Engineer: This site on the glycerol uptake operon antiterminator regulatory protein from Bacillales mixes greasy side chains with charged ones, so a binder must cover hydrophobic surface without leaving buried polar groups unpaired.

The target sequence: MPFNGQQMLPAIRSMKDFDKMLKYPFHYGVFLDLHVGMLKSVFDYARSKNREMFLHLDLIHGLSSDEHATEYICQTIRPYGIISTRGSVIKKARQLGVRAIMRTFVIDSSALERSIQLIHKTDPDYIEVLPGVVPKVIERIRMETGKPIIAGGLIDTTEEVDLAIKAGASAITSSSTALWEMYTPK

The starting nanobody: EVQVVESGGGLVQPGGSLRLSCAASGFSSSTIIIAMGWYRQAPGNQHERVAIILRGGITLYPDSVKGRFTISRDNAKNTGYLQMNSLKSEDTAVYYCATFALSSGGSPHEYWGQGTQVTVSS

Modelled complex:
Amino acid sequence: MPFNGQQMLPAIRSMKDFDKMLKYPFHYGVFLDLHVGMLKSVFDYARSKNREMFLHLDLIHGLSSDEHATEYICQTIRPYGIISTRGSVIKKARQLGVRAIMRTFVIDSSALERSIQLIHKTDPDYIEVLPGVVPKVIERIRMETGKPIIAGGLIDTTEEVDLAIKAGASAITSSSTALWEMYTPK
Amino acid sequence: EVQVVESGGGLVQPGGSLRLSCAASGFSSSTIIIAMGWYRQAPGNQHERVAIILRGGITLYPDSVKGRFTISRDNAKNTGYLQMNSLKSEDTAVYYCATFALSSGGSPHEYWGQGTQVTVSS
Repeated sequence: MPFNGQQMLPAIRSMKDFDKMLKYPFHYGVFLDLHVGMLKSVFDYARSKNREMFLHLDLIHGLSSDEHATEYICQTIRPYGIISTRGSVIKKARQLGVRAIMRTFVIDSSALERSIQLIHKTDPDYIEVLPGVVPKVIERIRMETGKPIIAGGLIDTTEEVDLAIKAGASAITSSSTALWEMYTPK
Repeated sequence: EVQVVESGGGLVQPGGSLRLSCAASGFSSSTIIIAMGWYRQAPGNQHERVAIILRGGITLYPDSVKGRFTISRDNAKNTGYLQMNSLKSEDTAVYYCATFALSSGGSPHEYWGQGTQVTVSS
């Protein structure tokens, strides 16, 4: 069961938000929008609090998202896994034995078809689908790739979370503390 | 600076109609609005999504408004619309437009309007 059955993955954009996450028993979460200079201390701190965090590589201020940055991050920062839209980043993380989430934006049917082909080519561990509010797209990607799905973006209500899970999502990403409260692991 | 502004709210009798508009501006030319949605909130309630439309034209509605509400968008103008027909007292709420936008080099962002009041009263 992905994430040890944890269905809500807090999306964390600051250390203030990480401190909020620490008030809950979430073991897994996602860091994004951090500055490259703070990564070492942030991840060391998160591990000291028994939290396993993914790092969104494309959204690091001061760092290009490429396979060289991927190697550096995987070897020195050692996140629980990485998230990227870029096939070269996903392939490199997989080569290094690091968990990889491919982020996929649902724009139109052409874009979706290209994303499915890229997933087959790069073999990520998980797919993040954005926006996470279209159950039919979640179901299609799960069926056509066989990969566990994480749904994010525009998910604001418990009904939306439940529909995404019913469609086959294993987890939801969100920065909403109201949703964190409702989906706190037991 | 990105702005999302709703208009078209007001007072209407049960059975009446309103059309809401959502004007999204301030985006760079490389930004794609992937989705536009309408949410509503009555006092004491959580947000409820009442419509969403993807750039490719896929629409979704909850059963509470299906058949009565229609969302559309004009991609050239970055404007969305919600046509609300056969309005009921339970449709009374503040209606918010939300956009899910992606810039070519940045993270996706959600942008929300300030809301427009819809009141359905006999």

Analyst: Every structure and outcome here is a computed prediction, and none comes from an assay. Numbering runs sequentially along each chain, without an antibody scheme. Each mutant is compared with the incumbent, the best design so far.

Engineer: Binder Leu60 rests against target Val134, while His109 has no steady contact. Will the target be bound less tightly with lysine in place of Leu60 and asparagine in place of His109?

Analyst: Yes, less tightly, by prediction, so the starting design stays. The mutant cannot be placed reliably on the target, leaving no contacts to explain the loss.

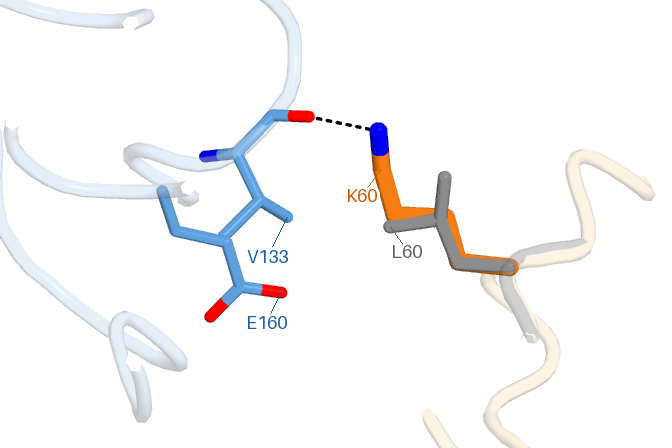
Lysine in place of Leu60 near target Val133 and Glu160, with the old binder overlaid on the new pose, the old side chain gray, the new orange and target residues blue. Dashes in these pictures mark polar contacts in a single prediction; the description keeps to bonds found in a majority of the models.

Engineer: Binder Ser107, in CDR3, grazes target Arg13, Asp33 and Leu59. Tell me plainly whether alanine in its place helps or harms.

Analyst: Neither, really, in the prediction, and the incumbent stays. Alanine only brushes target Leu59, suggesting that the hydroxyl contributes little.

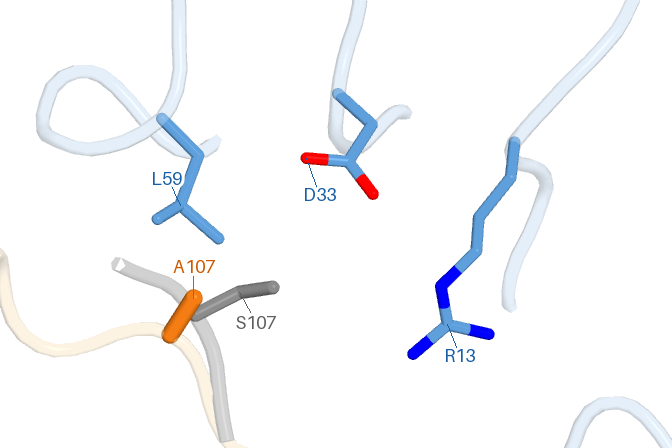
Alanine in place of Ser107, with target Arg13, Asp33 and Leu59.

Engineer: Binder Gly56 shares a backbone hydrogen bond with target Ile107, and Pro108 lies against target Arg103, Phe105 and Leu130. What happens with asparagine in place of Gly56 and leucine in place of Pro108?

Analyst: Predicted binding improves, and both mutations are kept. Asn56 only grazes target Ile107, and Leu108 has no steady contact. The pose shifts: binder Arg49 gains a hydrogen bond to the target's Leu154 backbone and contact with its Asp156, and binder Ile52 meets that leucine too. Binder Tyr39 loses its hydrogen bonds, and Ile34 leaves target Phe105. The new seating may explain the gain, but neither mutation can be credited alone.

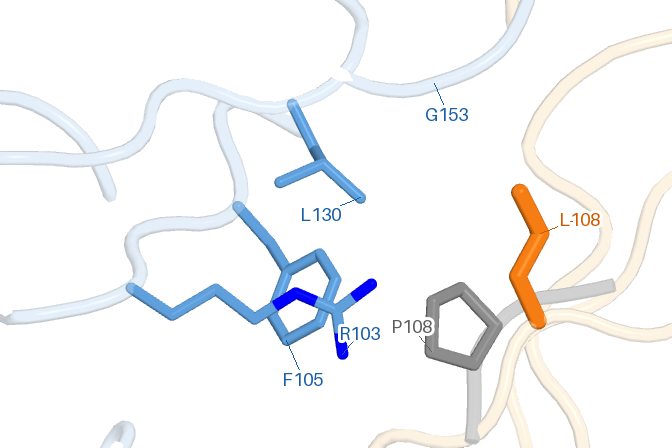
Leucine in place of Pro108, with target Arg103, Phe105, Leu130 and Gly153.

Engineer: Binder Ile34 contacts target Ile107, binder Ile60's predecessor is not yet changed, so Leu60 now contacts target Val133, and Ser107 brushes target Leu59. Evaluate leucine in place of Ile34, isoleucine in place of Leu60 and alanine in place of Ser107.

Analyst: This mutant probably outperforms the incumbent, and all three carry forward. Binder Leu34 and Leu54 now press against target Pro131, Ile60 keeps target Val133, and Ala107 skims target Leu59 and Arg103, though binder Ile58 leaves target Val134. A better hydrophobic fit around the proline is a plausible reason.

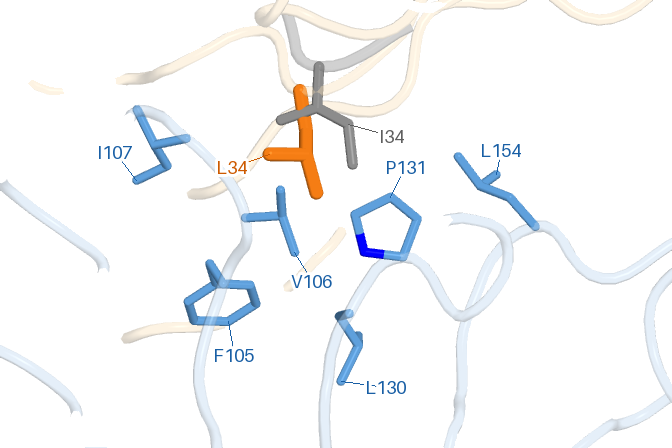
Leucine in place of Ile34, with target residues including Phe105, Ile107 and Pro131.

Engineer: Binder Asn56 lightly touches target Val106 and Ile107. Will the target be bound less tightly with aspartate in its place?

Analyst: Yes, weaker binding is predicted, so asparagine stays. Aspartate grazes the same residues plus target Asp108, and the like charges may repel.

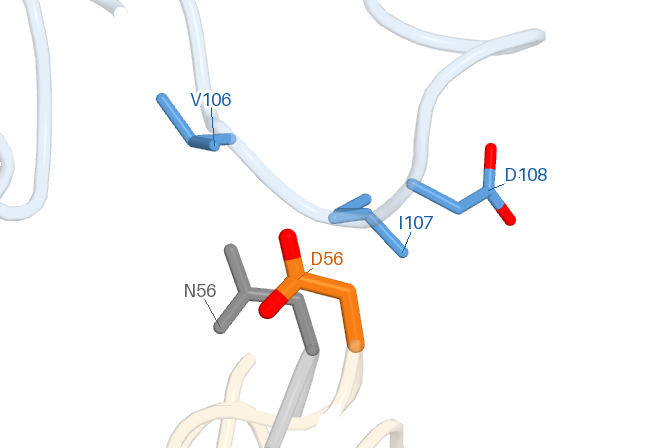
Aspartate in place of Asn56, with target Val106, Ile107 and Asp108.

Engineer: Binder Arg55, in CDR2, just reaches target Ile107. Does lysine in its place help or harm?

Analyst: Neither, as modelled, so arginine remains. Lysine sits more closely against that isoleucine, apparently without benefit.

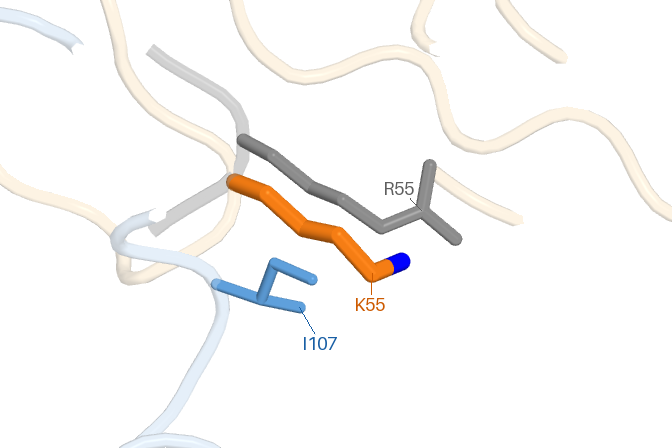
Lysine in place of Arg55, with target Ile107.

Engineer: Binder Arg55 grazes target Ile107, while binder Ile60 and Leu102 rest on target Val133 and Phe105 respectively. What happens with isoleucine in place of Arg55, lysine in place of Ile60 and phenylalanine in place of Leu102?

Analyst: Predicted binding gets much weaker, and none is kept. Each new residue retains its predecessor's partner, but binder Leu54 loses target Pro131. A charge beside the hydrophobic valine may be costly. Both mutants carrying Lys60 fare worse, although neither isolates it.

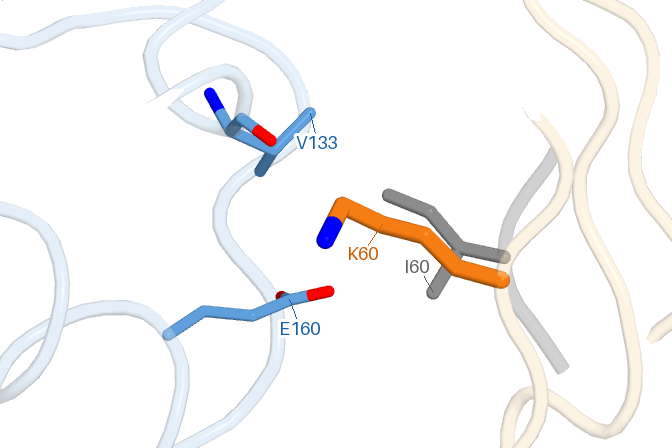
Lysine in place of binder Ile60, with target Val133 and Glu160.

Engineer: Binder Gly105, in CDR3, skims target Asp58 and Arg86. Evaluate arginine in its place.

Analyst: It probably outperforms the incumbent, and takes over. Arg105 hydrogen-bonds to the backbone of target Asp58 and Ile60. Elsewhere, binder Arg49 gains a salt bridge with target Asp156, and Asn56 a backbone hydrogen bond with target Ile107. Arginine's long side chain ends in donors suited to backbone carbonyls, so it likely anchors this loop.

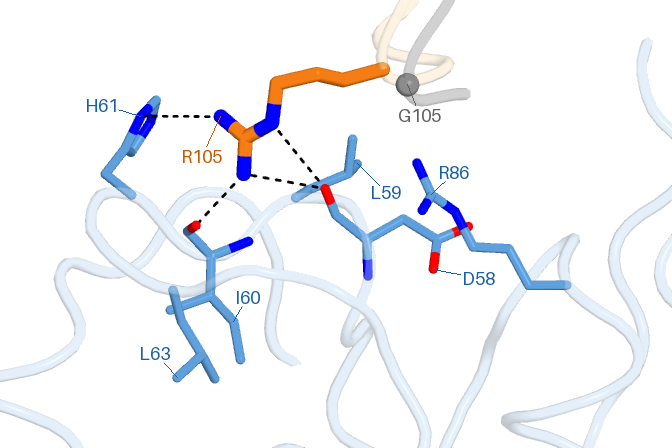
Arginine in place of Gly105, with target residues including Asp58, Ile60 and Arg86.

Engineer: Binder Leu34 covers target Pro131, and the Gly106 backbone hydrogen-bonds to target Arg103. Will the target be bound less tightly with glutamine in place of Leu34 and threonine in place of Gly106?

Analyst: Yes, less tightly, as computed, and both are dropped. The new residues make only glancing contacts. The Arg49 bridge to target Asp156 goes, as do the Asn56 backbone bond and the Arg105 bond to target Asp58. Glutamine may be too polar for this patch, or threonine may distort a turn that needs glycine.

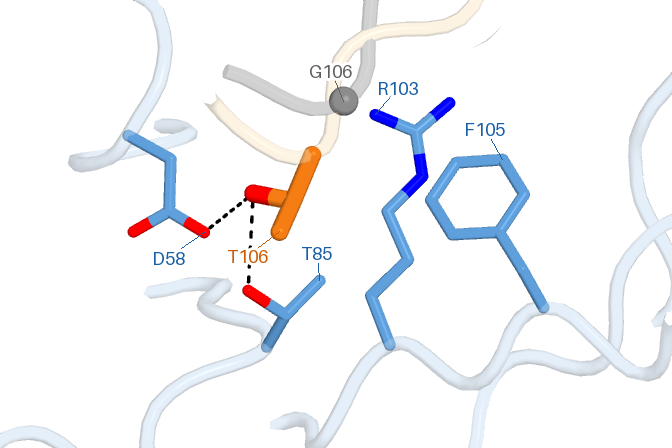
Threonine in place of Gly106, with target Asp58, Thr85, Arg103 and Phe105.

Engineer: Binder Arg55 still only brushes target Ile107. Tell me plainly whether leucine in its place helps or harms.

Analyst: Neither, really, by prediction, so the incumbent stands. Leucine settles against that isoleucine, while binder Asn56 loses its backbone bond to it. The effects may cancel, or both be small.

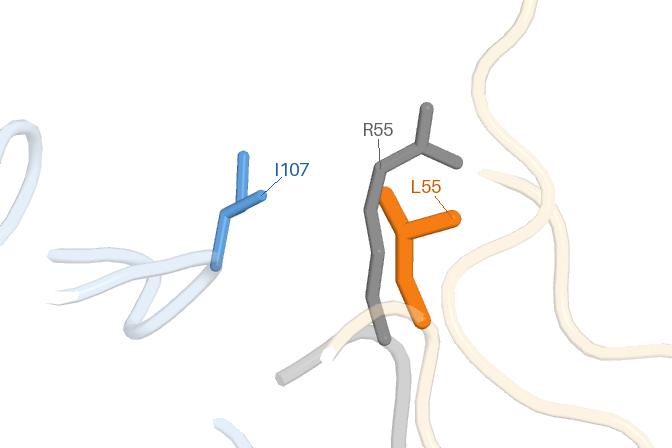
Leucine in place of Arg55, with target Ile107.

Engineer: Besides that light Arg55 contact, binder Arg105 holds the target backbone, and Leu108 grazes target Leu130 and Leu154. What happens with histidine in place of Arg55, glycine in place of Arg105 and aspartate in place of Leu108?

Analyst: Binding is expected to weaken, so none carries forward. His55 lies against target Ile107 and binder Asp108 forms a salt bridge with target Arg103, but Gly105 makes only faint contacts. The pose shifts, binder Leu34 trades target Pro131 for Phe105, and Arg49 loses its bridge to target Asp156. Removing the arginine anchor likely contributes, given its earlier benefit alone.

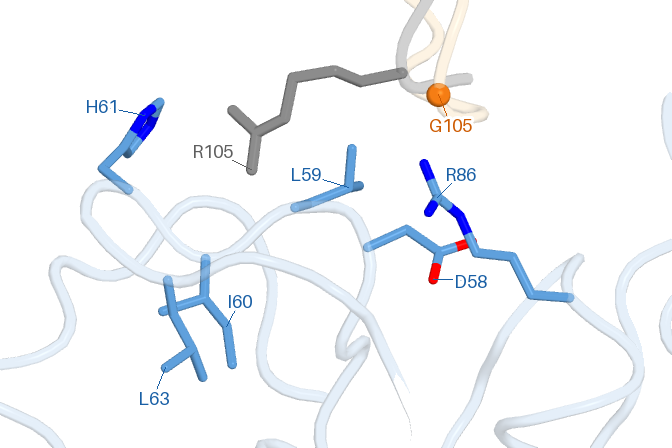
Glycine in place of Arg105, with target residues including Asp58, Ile60 and Arg86.

Engineer: Binder Ile60 sits against target Val133, and Gly106 bonds through its backbone to target Arg103. Evaluate methionine in place of Ile60 and glutamate in place of Gly106.

Analyst: This mutant probably underperforms the incumbent by a wide margin, and is set aside. Met60 keeps the valine contact and Glu106 forms a salt bridge with target Arg86, but binder Arg105 loses its hydrogen bonds to the target backbone. Both replacements of Gly106 thus accompany damage to that anchor, though neither comes alone.

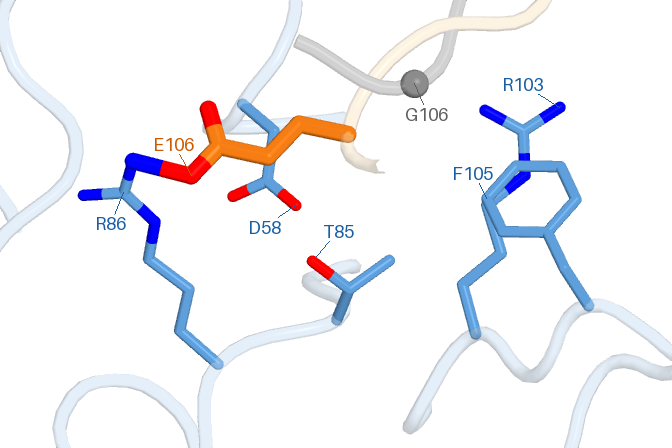
Glutamate in place of Gly106, with target residues including Asp58, Arg86 and Arg103.

Engineer: Binder Ser28 has no steady contact, Arg55 skims target Ile107, and Phe100 leans on target Leu154. Will the target be bound less tightly with proline in place of Ser28, leucine in place of Arg55 and histidine in place of Phe100?

Analyst: No, about equally tightly in the prediction, and the incumbent stays. All three keep the old contact pattern, so histidine's ring may stand in for phenylalanine's. The Arg49 bridge to target Asp156 and the Asn56 backbone bond disappear, suggesting that neither is essential.

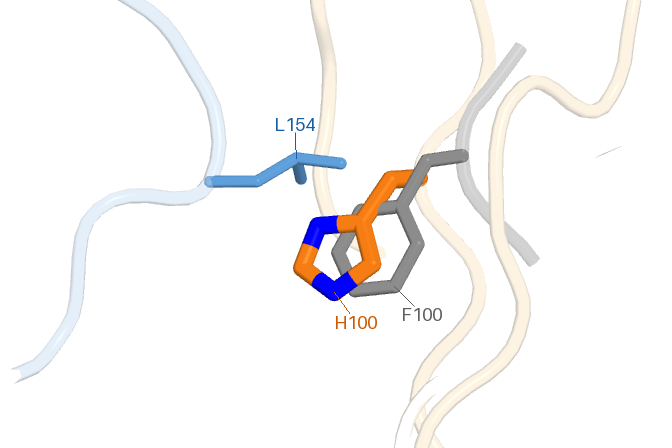
Histidine in place of Phe100, with target Leu154.

Engineer: Binder Ile52 brushes target Leu154, and Leu108 brushes target Leu130 and Leu154. Do arginine in place of Ile52 and tryptophan in place of Leu108 help or harm?

Analyst: Together they harm predicted binding, and are dropped. Both lie against target Leu154. Arg52 also hydrogen-bonds to its backbone, contacts target Val133 and pairs with target Glu160, while binder Tyr39 bonds to target Asp156. However, binder Leu34 loses target Pro131, and Arg49 loses its backbone bond and its packing against Asp156. The bulkier residues may displace better contacts than they create.

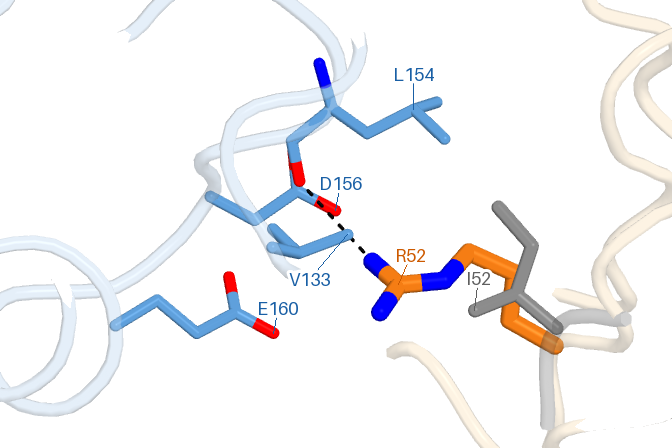
Arginine in place of Ile52, with target Val133, Leu154, Asp156 and Glu160.

Engineer: Binder Ala107 lightly touches target Leu59. What happens with threonine in its place?

Analyst: Modelled binding gets weaker, so alanine remains. Threonine grazes target Asp33 and Leu59, and binder Arg49 loses its bridge to target Asp156, a loss tolerated elsewhere. Since serine and alanine perform alike, threonine's branching may suit this loop poorly.

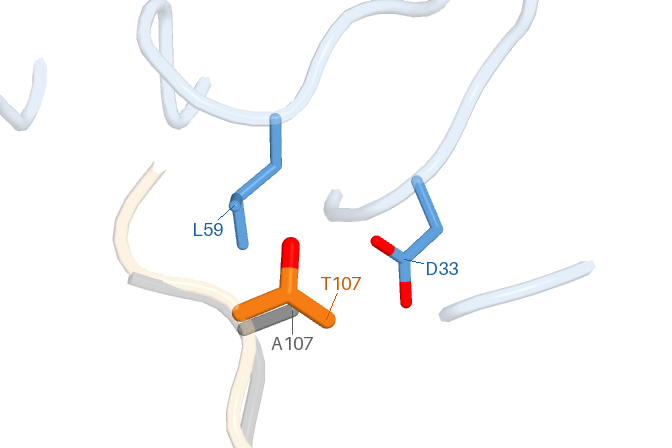
Threonine in place of Ala107, with target Asp33 and Leu59.

Engineer: Which design comes out best overall?

Analyst: The one carrying Leu34, Asn56, Ile60, Arg105, Ala107 and Leu108. It is predicted to bind far better than the start, with a confidently modelled interface.

Its sequence: EVQVVESGGGLVQPGGSLRLSCAASGFSSSTIILAMGWYRQAPGNQHERVAIILRNGITIYPDSVKGRFTISRDNAKNTGYLQMNSLKSEDTAVYYCATFALSSRGALHEYWGQGTQVTVSS

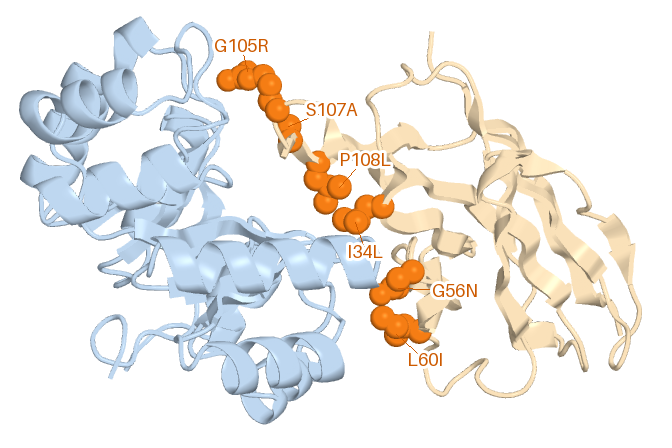
The whole final complex, with the target pale blue, the binder pale orange and side chains that differ from the start as orange spheres.

Engineer: What does this target want from a binder?

Analyst: The predictions favor hydrophobic cover: binder Leu34 and Leu54 on target Pro131, binder Ile58 and Ile60 on target Val134 and Val133, Leu102 on target Phe105, and a ring at binder position 100 on target Leu154.

They also favor two arginine anchors. Framework Arg49 engages target Asp156, Glu160 and the Leu154 backbone. Arg105, the only mutation to improve the design by itself, reaches the backbone of target Asp58 and Ile60. Beside it, glycine at binder position 106 and a small, unbranched residue at 107 appear preferable, while position 55 accepts arginine, lysine or leucine.

They disfavor aspartate at binder position 56 and, less certainly because the mutations come in groups, lysine at 60, glutamine at 34 and added bulk at 52 and 108. A new salt bridge is no assurance of better predicted binding when established contacts are lost along the way.